Interviewer: A tryptophan sits on a strand of this site, among hydrophobic side chains ringed by charges. It belongs to our target, a bacterial HAD family hydrolase.

The target sequence: MGMIREKTKAFVFDFDDTLAFTDARVHVLSRFKSQVVASLTPKQFNDVKLKEGESFDFSDFDRASFIRDGKPSKLIDLAKEVFSEGHSVFILTARNDCVSSAIAEWLTDFGIVAREVHCVGEKGTDIAKAKRQVLLAIIENFDKVWFFDDDARNIELAQELNLKAKKV

The starting design, a 78-residue minibinder: MTEDEFLDYYYLVVFGFAMSGLPAGDSRGFFRYMRSNPERMREFAEELQALGKNESPEELAELVRRFYEEFKRERRRQ

Modelled complex:
């Protein structure tokens, strides 16, 4: 089977803080106090520095209930528009694959059927690099690819590729 | 300008509406106004290019908002 390039466009969206806002938090655990000492939004997590004895707990992000209760961002309007025009909508998220079905179901509430949901959040994964590898695969099949993500590092690495990257 | 190029600008407008909180229902009418006014379309494209490749969502939102205000003024005259 040979590769077939799509004549339609691909629109690739991050999930958290791009299409959706959820109540999932990154918890900071202190081994010295044996308790959670902070609960961070994804934005706050990007800037945090851990103290000695602290570690992150990402378990909220593996729970489908937080996705089901997520609220749409206004960028959902673009996703709806491009899907209605016959373009392919992809999700490319740092979340673990265990919630991929929940993300796909959440999108159907807005009339969107994702072409694929790519969850790159596995242990030891460099997220920006993993997202870049998925984007390379998508580029092979579409003449024009748009990529939307709220994290500057993800956008920076994606801008090296033949696609339209927009920071949210 | 080709139809594909117009569509790319349209998607940037829809994105800009999302980032600026403008009413999503106005995006098609606004873009139709822009397509019907080549001088406005050229100005928008030039200002977008001046923002650069790494423009912030806030910069794009402000640009779109400025051109949307002109569209609103034109709509009132009809």
């Amino acid at each position: 089977m040979g590769m077939i390039r799509e004549k339609t466009k691909a629109f690739v969206f991050d999930f958290d803080d791009t299409l959706a806002f959820t109540d999932a938090r990154v918890h900071v655990l202190s081994r010295f106090k044996s308790q959670v000492v902070a609960s961070l939004t994804p934005k706050q997590f990007n800037d945090v520095k851990l103290k000695e004895g602290e570690s992150f707990d990402f378990s909220d992000f593996d729970r489908a209930s937080f996705i089901r209760d997520g609220k749409p961002s206004k960028l959902i309007d673009l996703a709806k528009e491009v899907f209605s025009e016959g373009h392919s909508v992809f999700i490319l998220t740092a979340r673990n694959d265990c919630v991929s079905s929940a993300i796909a179901e959440w999108l159907t509430d807005f009339g969107i059927v994702a072409r694929e949901v790519h969850c790159v959040g596995e242990k030891g994964t460099d997220i920006a690099k993993a997202k870049r590898q998925v984007l390379l695969a998508i580029i092979e099949n579409f003449d024009k690819v748009w990529f939307f993500d709220d994290d500057a590092r993800n956008i920076e690495l994606a801008q090296e590729l033949n696609l339209k990257a927009k920071k949210v | 300008m080709t139809e594909d190029e117009f569509l790319d600008y349209y998607y940037l407008v829809v994105f800009g509406f999302a980032m600026s909180g403008l009413p999503a229902g106005d995006s098609r009418g606004f873009f139709r106004y822009m397509r019907s006014n080549p001088e406005r379309m050229r100005e928008f494209a030039e200002e977008l290019q001046a923002l650069g490749k790494n423009e912030s969502p806030e910069e794009l939102a402000e640009l779109v908002r400025r051109f949307y205000e002109e569209f609103k003024r034109e709509r009132r005259r009809q």

How do they meet?

Designer: Every structure and binding effect here is a prediction from modeling, not a measurement. The binder's first helix lies across that tryptophan, W146, and the target's F11, L75, L78, V82 and F148. Around them are the target's basic K9, K144 and K166 and acidic D77, E81 and E85.

Interviewer: The first trial is F15H. The binder's F15, in the first helix, rests on the target's L75, F148 and K166. Would this be a predicted gain or loss for binding?

Designer: A loss. Histidine keeps L75 and F148 and trades K166 for V168. Its smaller, polar ring probably suits this hydrophobic patch less well.

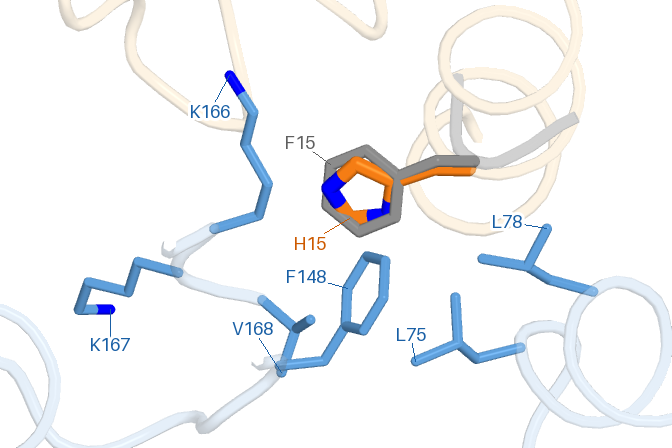
F15H near the target's L75, F148, K166 and V168, with the old side chain gray, the new one orange and target residues blue. These views use one predicted model apiece and draw its polar contacts as dashes; the text follows the consensus of the predictions, so the two can differ.

Interviewer: Next is D4Y+F15V+N54T+P57A. Besides the F15 contacts, D4 pairs with the target's K9 and K144, loop residue N54 grazes Q159, and P57 lies against K167 and V168. How does this fare in the predictions?

Designer: Far worse. Y4 hydrogen-bonds to the target's D143 but forms no salt bridges, and V15 reaches only L78 and F148. T54 changes little, while A57 gains a backbone bond to K167. Lost charge pairing and a smaller side chain at 15 could both contribute.

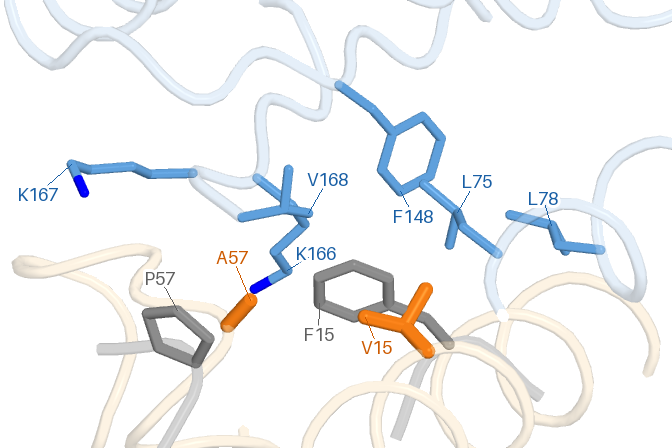
F15V and P57A near the target's L78, F148, K167 and V168.

Interviewer: The binder's A18, late in the first helix, touches the target's K74 and L75. Is A18P a predicted improvement?

Designer: No, a large regression, with no reliable bound arrangement. Proline lacks the backbone hydrogen a helix needs, so it probably distorts the main binding helix.

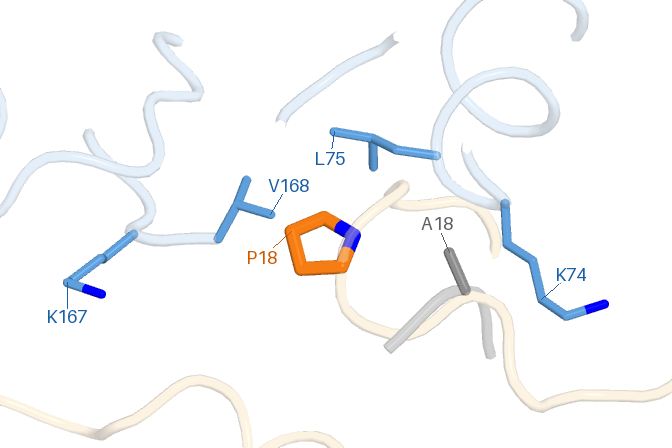
A18P, overlaid on the earlier design's pose, near the target's K74 and L75.

Interviewer: Take Y10F+A18K+G21F+A24G. Y10 hydrogen-bonds to the target's E81, A18 meets K74 and L75, and G21 and A24 brush K74 and D77, respectively. Is the modeled binding stronger or weaker?

Designer: Much weaker, and again the binder cannot be placed with confidence. Losing the tyrosine hydroxyl or putting lysine beside the target's K74 might hurt, but the substitutions cannot be separated.

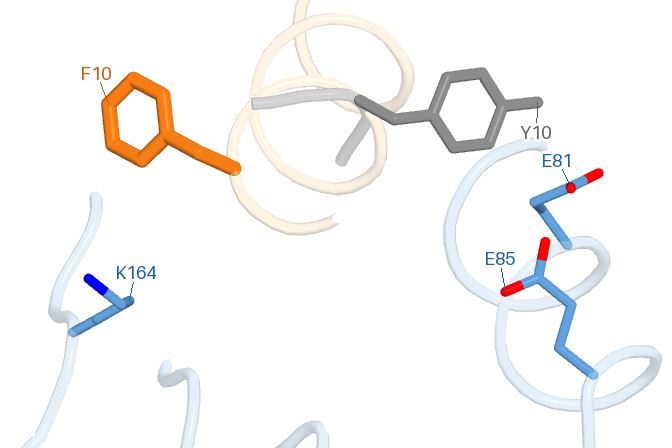
Y10F, overlaid on the earlier design's pose, near the target's E81 and E85.

Interviewer: Does A18L, at that same contact with K74 and L75, compromise predicted recognition?

Designer: No, recognition improves, and this becomes the working design. Leucine adds the target's D77 and L78, and the binder's M19 settles against L75. The binder's R35 also takes over from R28 in pairing with E81. Better hydrophobic coverage is a plausible reason.

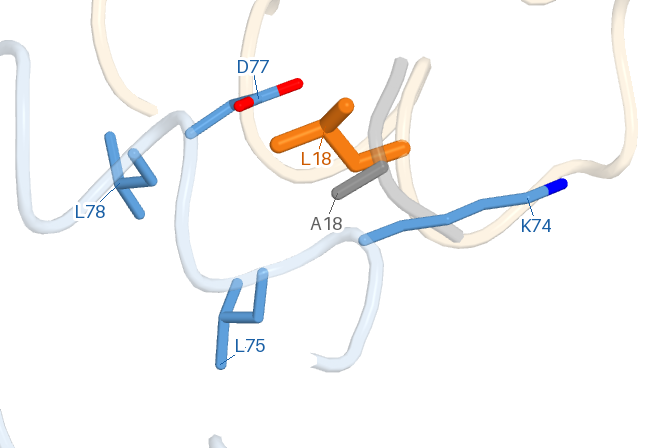
A18L beside the target's K74, L75, D77 and L78.

Interviewer: The binder's S20, in the first helix, has no lasting target contact. Is S20G an expected gain or loss?

Designer: Neither, so L18 remains the only substitution kept. Glycine makes no contact either. The binder's R28 replaces R35 at the target's E81 and E85, suggesting that either arginine can serve.

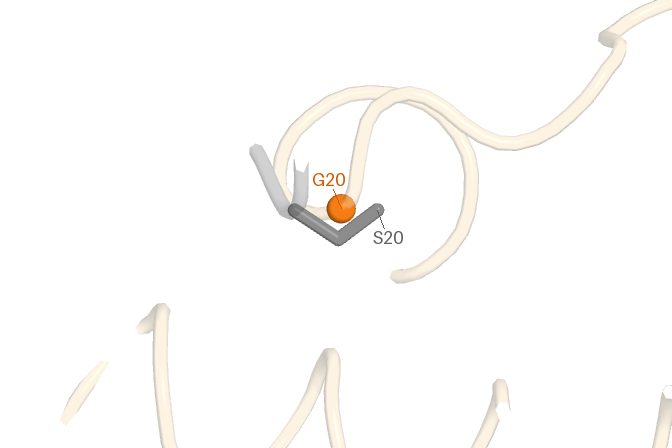
S20G, with no target residue close enough to draw.

Interviewer: Now D4E+L7E+Y11F+L18A. D4 pairs with the target's K9 and K144, and L7 skims K9. Y11 sits among the target's F11, V82, H87 and W146, hydrogen-bonding to H87, while L18 covers K74, L75, D77 and L78. How does this compare in the model?

Designer: About equally, so nothing is kept. E7 pairs with K9 and hydrogen-bonds to H87, though it approaches the target's acidic E6 and E85. The new phenylalanine adds L78 and E85. E4 keeps only the K144 salt bridge, and A18 gives up D77 and L78. Gains and losses may cancel.

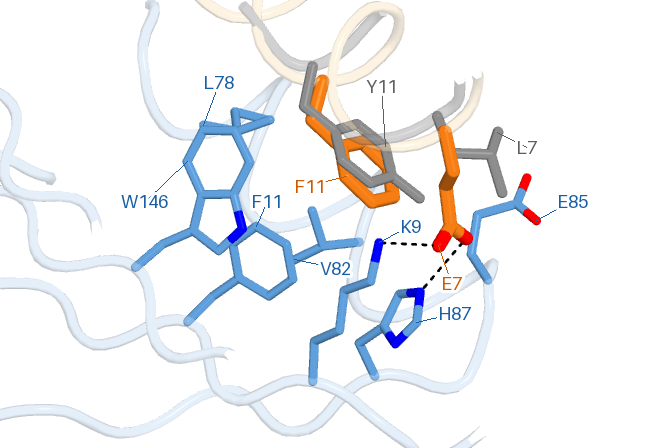
Y11F and L7E near the target's K9, F11, L78, H87 and W146.

Interviewer: Consider Y10G+V14T+F15W+L18F, all in the first helix. Y10 bonds to the target's E81, V14 touches L78, F15 meets L75, F148 and K166, and L18 spans K74 to L78. Does predicted binding improve?

Designer: No, it regresses sharply. W15 and T14 touch more of the target, but G10 loses E81 and F18 retains only D77. Glycine may also loosen the helix. Extra contacts at one position need not rescue a design.

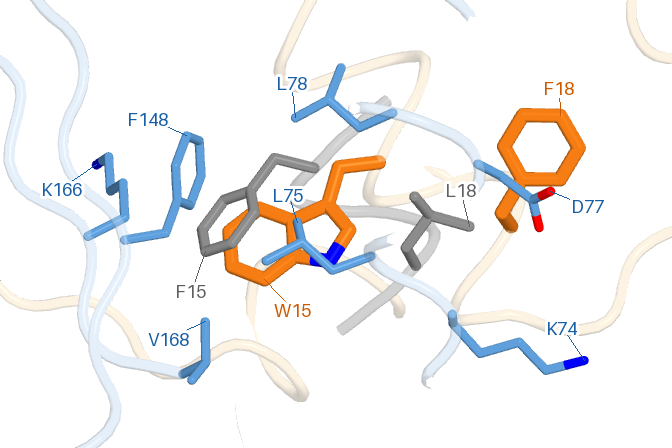
F15W and L18F near the target's L75, D77, L78, F148 and K166.

Interviewer: In D4K+L7N+L12V+E55Q, D4 starts paired with the target's K9 and K144, and L7 barely reaches K9. L12 lies on W146 and K166, and loop residue E55 pairs with K166. Stronger or weaker, as computed?

Designer: Far weaker. K4 pairs with the target's E6 instead, N7 adds nothing, V12 keeps only W146, and Q55 hardly meets K166. Removing acids from a lysine-rich edge while shortening a packing residue probably adds up.

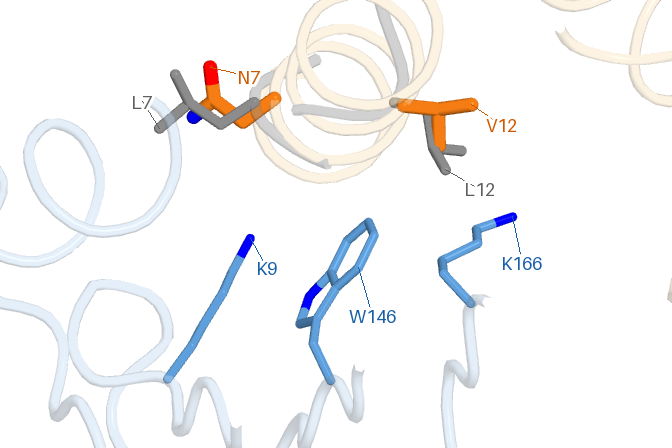
L12V and L7N near the target's K9, W146 and K166.

Interviewer: What about L7E+Y11F+Q49K+K53E? L7 grazes the target's K9, and Y11 occupies the patch by W146 and H87. Q49, in the third helix, and K53, in a loop, make no stable target contact. Is modeled recognition compromised?

Designer: No, it improves, and all four substitutions enter the working design. E7 pairs with K9 and supplies the hydrogen bond to H87 that tyrosine made, while the binder's F11 adds L78. K49 and E53 stay off the interface. That division of polar and hydrophobic work may explain it, though the pair is never tested alone.

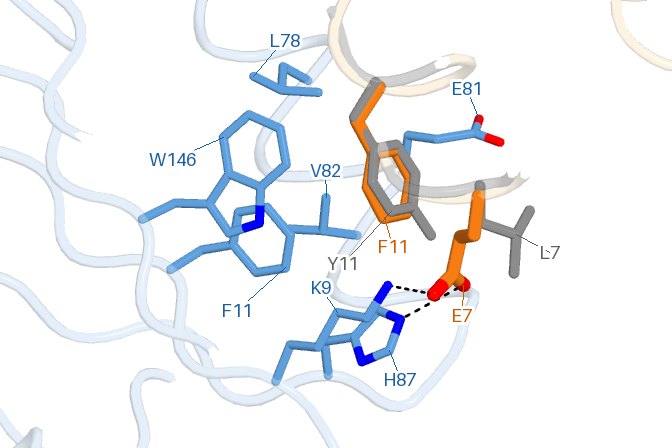
Y11F and L7E beside the target's K9, F11, L78, V82, H87 and W146.

Interviewer: Next, D4A+R35K+E55Q+P57T. D4 pairs with the target's K9 and K144, second-helix R35 with E81 and E85, and E55 with K166. P57 just reaches K167. A predicted gain or loss?

Designer: Neither, and none is kept. Of those salt bridges, only one from K35 to E85 remains. A4's backbone bonds to K9, and T57 bonds to K167's backbone. These may compensate, or the exposed salt bridges may be worth little.

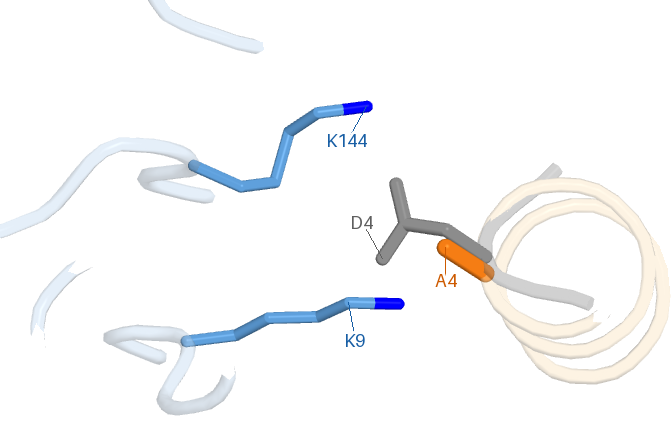
D4A near the target's K9 and K144.

Interviewer: The binder's Y10 now leans on the target's E81. How does Y10R fare against the working design in the predictions?

Designer: Worse, even though arginine pairs with both E81 and E85. The binder's R35 loses E81, and its F15 loses L78. Arginine may merely compete for acids already served, while disturbing nearby packing.

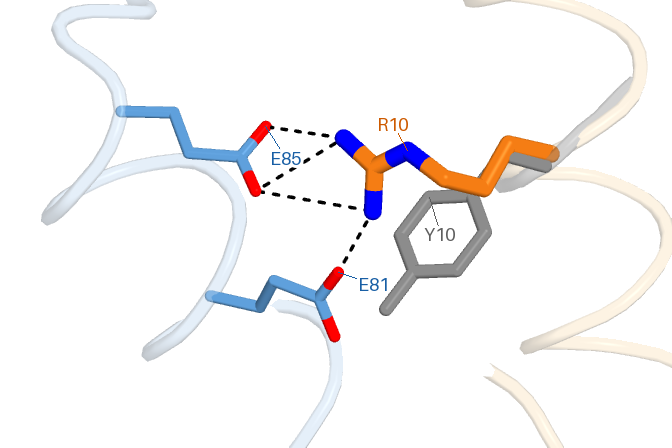
Y10R beside the target's E81 and E85.

Interviewer: Take L18A+S20G+G29A+E55D. L18 touches the target's K74, D77 and L78, and E55 pairs with K166. S20 and second-helix G29 have no regular target partner. Is this a computed improvement?

Designer: No, it is neither better nor worse, and the working design stands. A18 keeps only K74, D55 preserves the salt bridge, and positions 20 and 29 stay uninvolved. The binder's F11, V14 and F15 pick up contacts, perhaps offsetting the lost leucine.

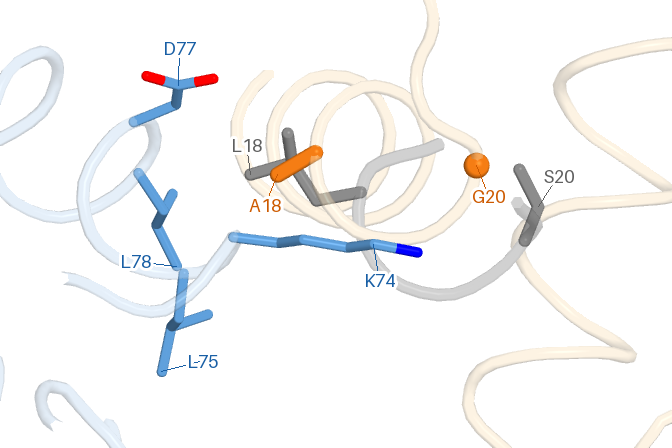
L18A and S20G near the target's K74, L75, D77 and L78.

Interviewer: Then D4T+E7N+Y10F+L18E. D4 engages the target's K9 and K144, E7 meets K9 and H87, Y10 touches E81, and L18 lies on K74, D77 and L78. Is expected binding stronger or weaker?

Designer: Much weaker, with no trustworthy placement. Both acids facing K9 are gone, and glutamate at 18 would sit by the target's acidic D77 and hydrophobic L78. Either could hurt, but there are no contacts to check.

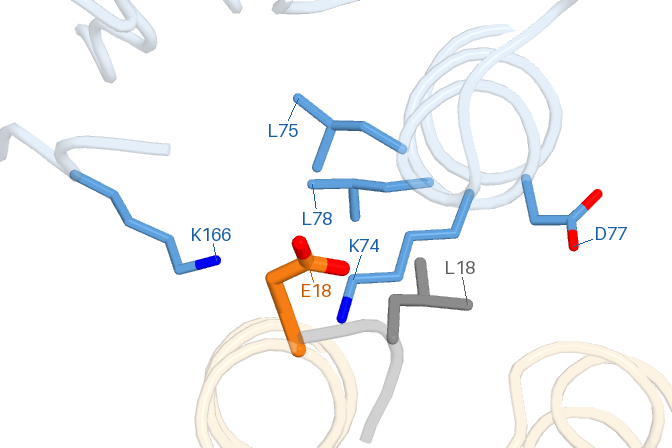
L18E near the target's K74, L75, D77 and L78.

Interviewer: In F15H+S20G+L48V+E55N, F15 starts on the target's L75, L78, F148 and K166, and E55 pairs with K166. S20 and third-helix L48 lack steady target contacts. Does predicted recognition suffer?

Designer: Yes, severely. H15 only skims its patch, N55 barely meets K166, and the binder's R35 loses its salt bridges. G20 and V48 remain uninvolved. Histidine is a likely contributor, since it also hurts alone.

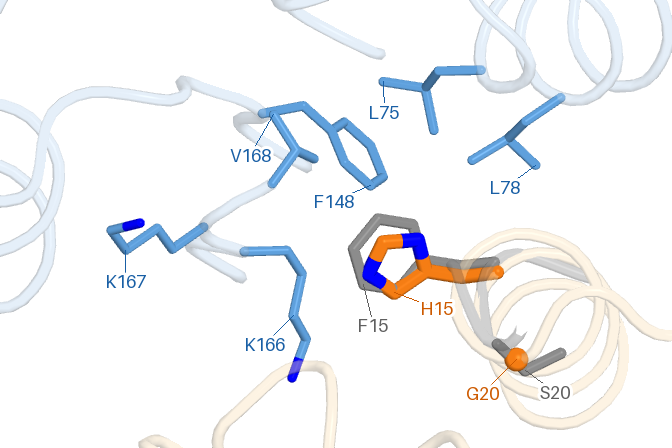
F15H and S20G near the target's L75, L78, F148 and K166.

Interviewer: Now D4E+V14M+L18A+Y33W. D4 pairs with the target's K9 and K144, V14 touches L78, and L18 meets K74, D77 and L78. Y33, in the second helix, has no lasting target contact. A modeled gain or loss?

Designer: A loss. E4 keeps only K144, M14 adds E81, A18 touches K74 and L75, and W33 stays clear of the target. The binder's F15 loses L78, but new contacts form at K74 and D77, so the contacts offer no clear explanation.

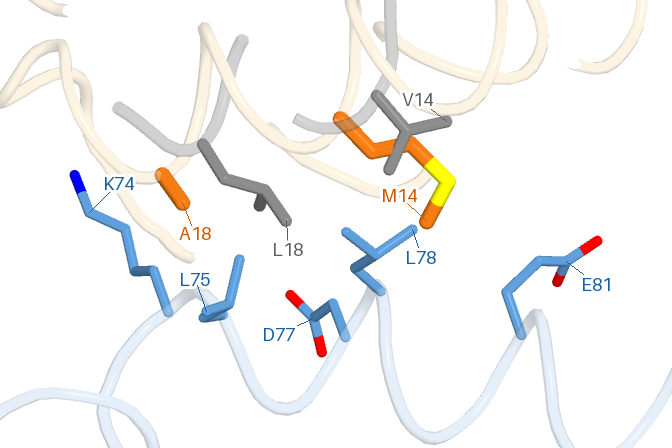
L18A and V14M near the target's K74, L75, L78 and E81.

Interviewer: Consider L18A+A24M+E55N+F71W. L18 lies on the target's K74, D77 and L78, and E55 pairs with K166. A24, in the second helix, and F71, in the fourth, hold no steady target contact. How does this fare in the predictions?

Designer: Better, and it becomes the working design. A18 touches D77 and L78, while M24 reaches D77 and E81. N55 hydrogen-bonds to K166, including through its backbone, and the binder's Y10 now bonds to E85. W71 stays off the interface. Methionine may make a large residue at 18 unnecessary, but no substitution can be credited alone.

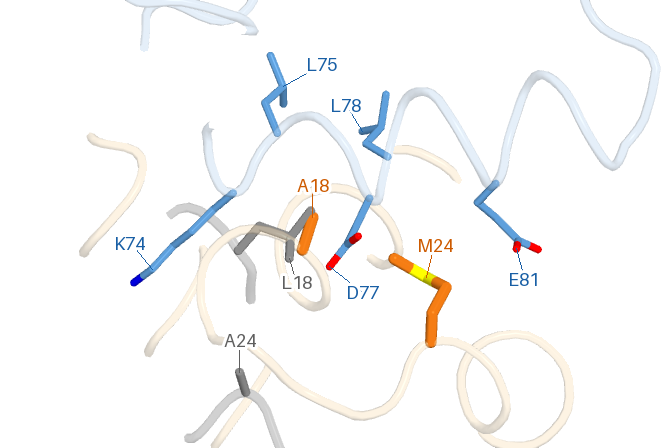
L18A and A24M beside the target's D77, L78 and E81.

Interviewer: Which design is best overall?

Designer: That one, with a confidently modeled interface and far better predicted binding than the start. It carries L7E+Y11F+A24M+Q49K+K53E+E55N+F71W, with position 18 back to alanine.

Its sequence: MTEDEFEDYYFLVVFGFAMSGLPMGDSRGFFRYMRSNPERMREFAEELKALGENNSPEELAELVRRFYEEWKRERRRQ

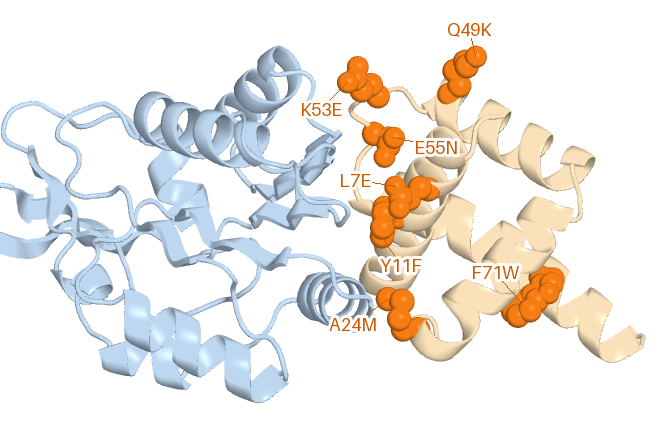
The final complex, with the target pale blue, the binder pale orange and side chains that differ from the start as orange spheres.

Interviewer: So what does this target want from a binder?

Designer: The predictions favor an intact helix with a hydrophobic face. The binder's F11 and L12 cover the target's W146, V14 meets L78, and F15 fills the patch around L75 and F148. Position 18 accepts leucine or alanine, depending on context, and methionine at 24 extends the packing to D77 and E81.

Around that face, they favor acids at binder positions 4, 7 and 8 for the target's K9, K144 and K164, although D4 appears replaceable. Y10 and a second-helix arginine serve the target's E81 and E85 region, and position 55 can meet K166 through charge or hydrogen bonds.

They disfavor proline at 18, histidine at 15 and arginine at 10. Charged residues at 18, and valine or tryptophan at 15, also look risky, though they appear only alongside other substitutions. An added salt bridge is not expected to help if it disturbs the packing beside it.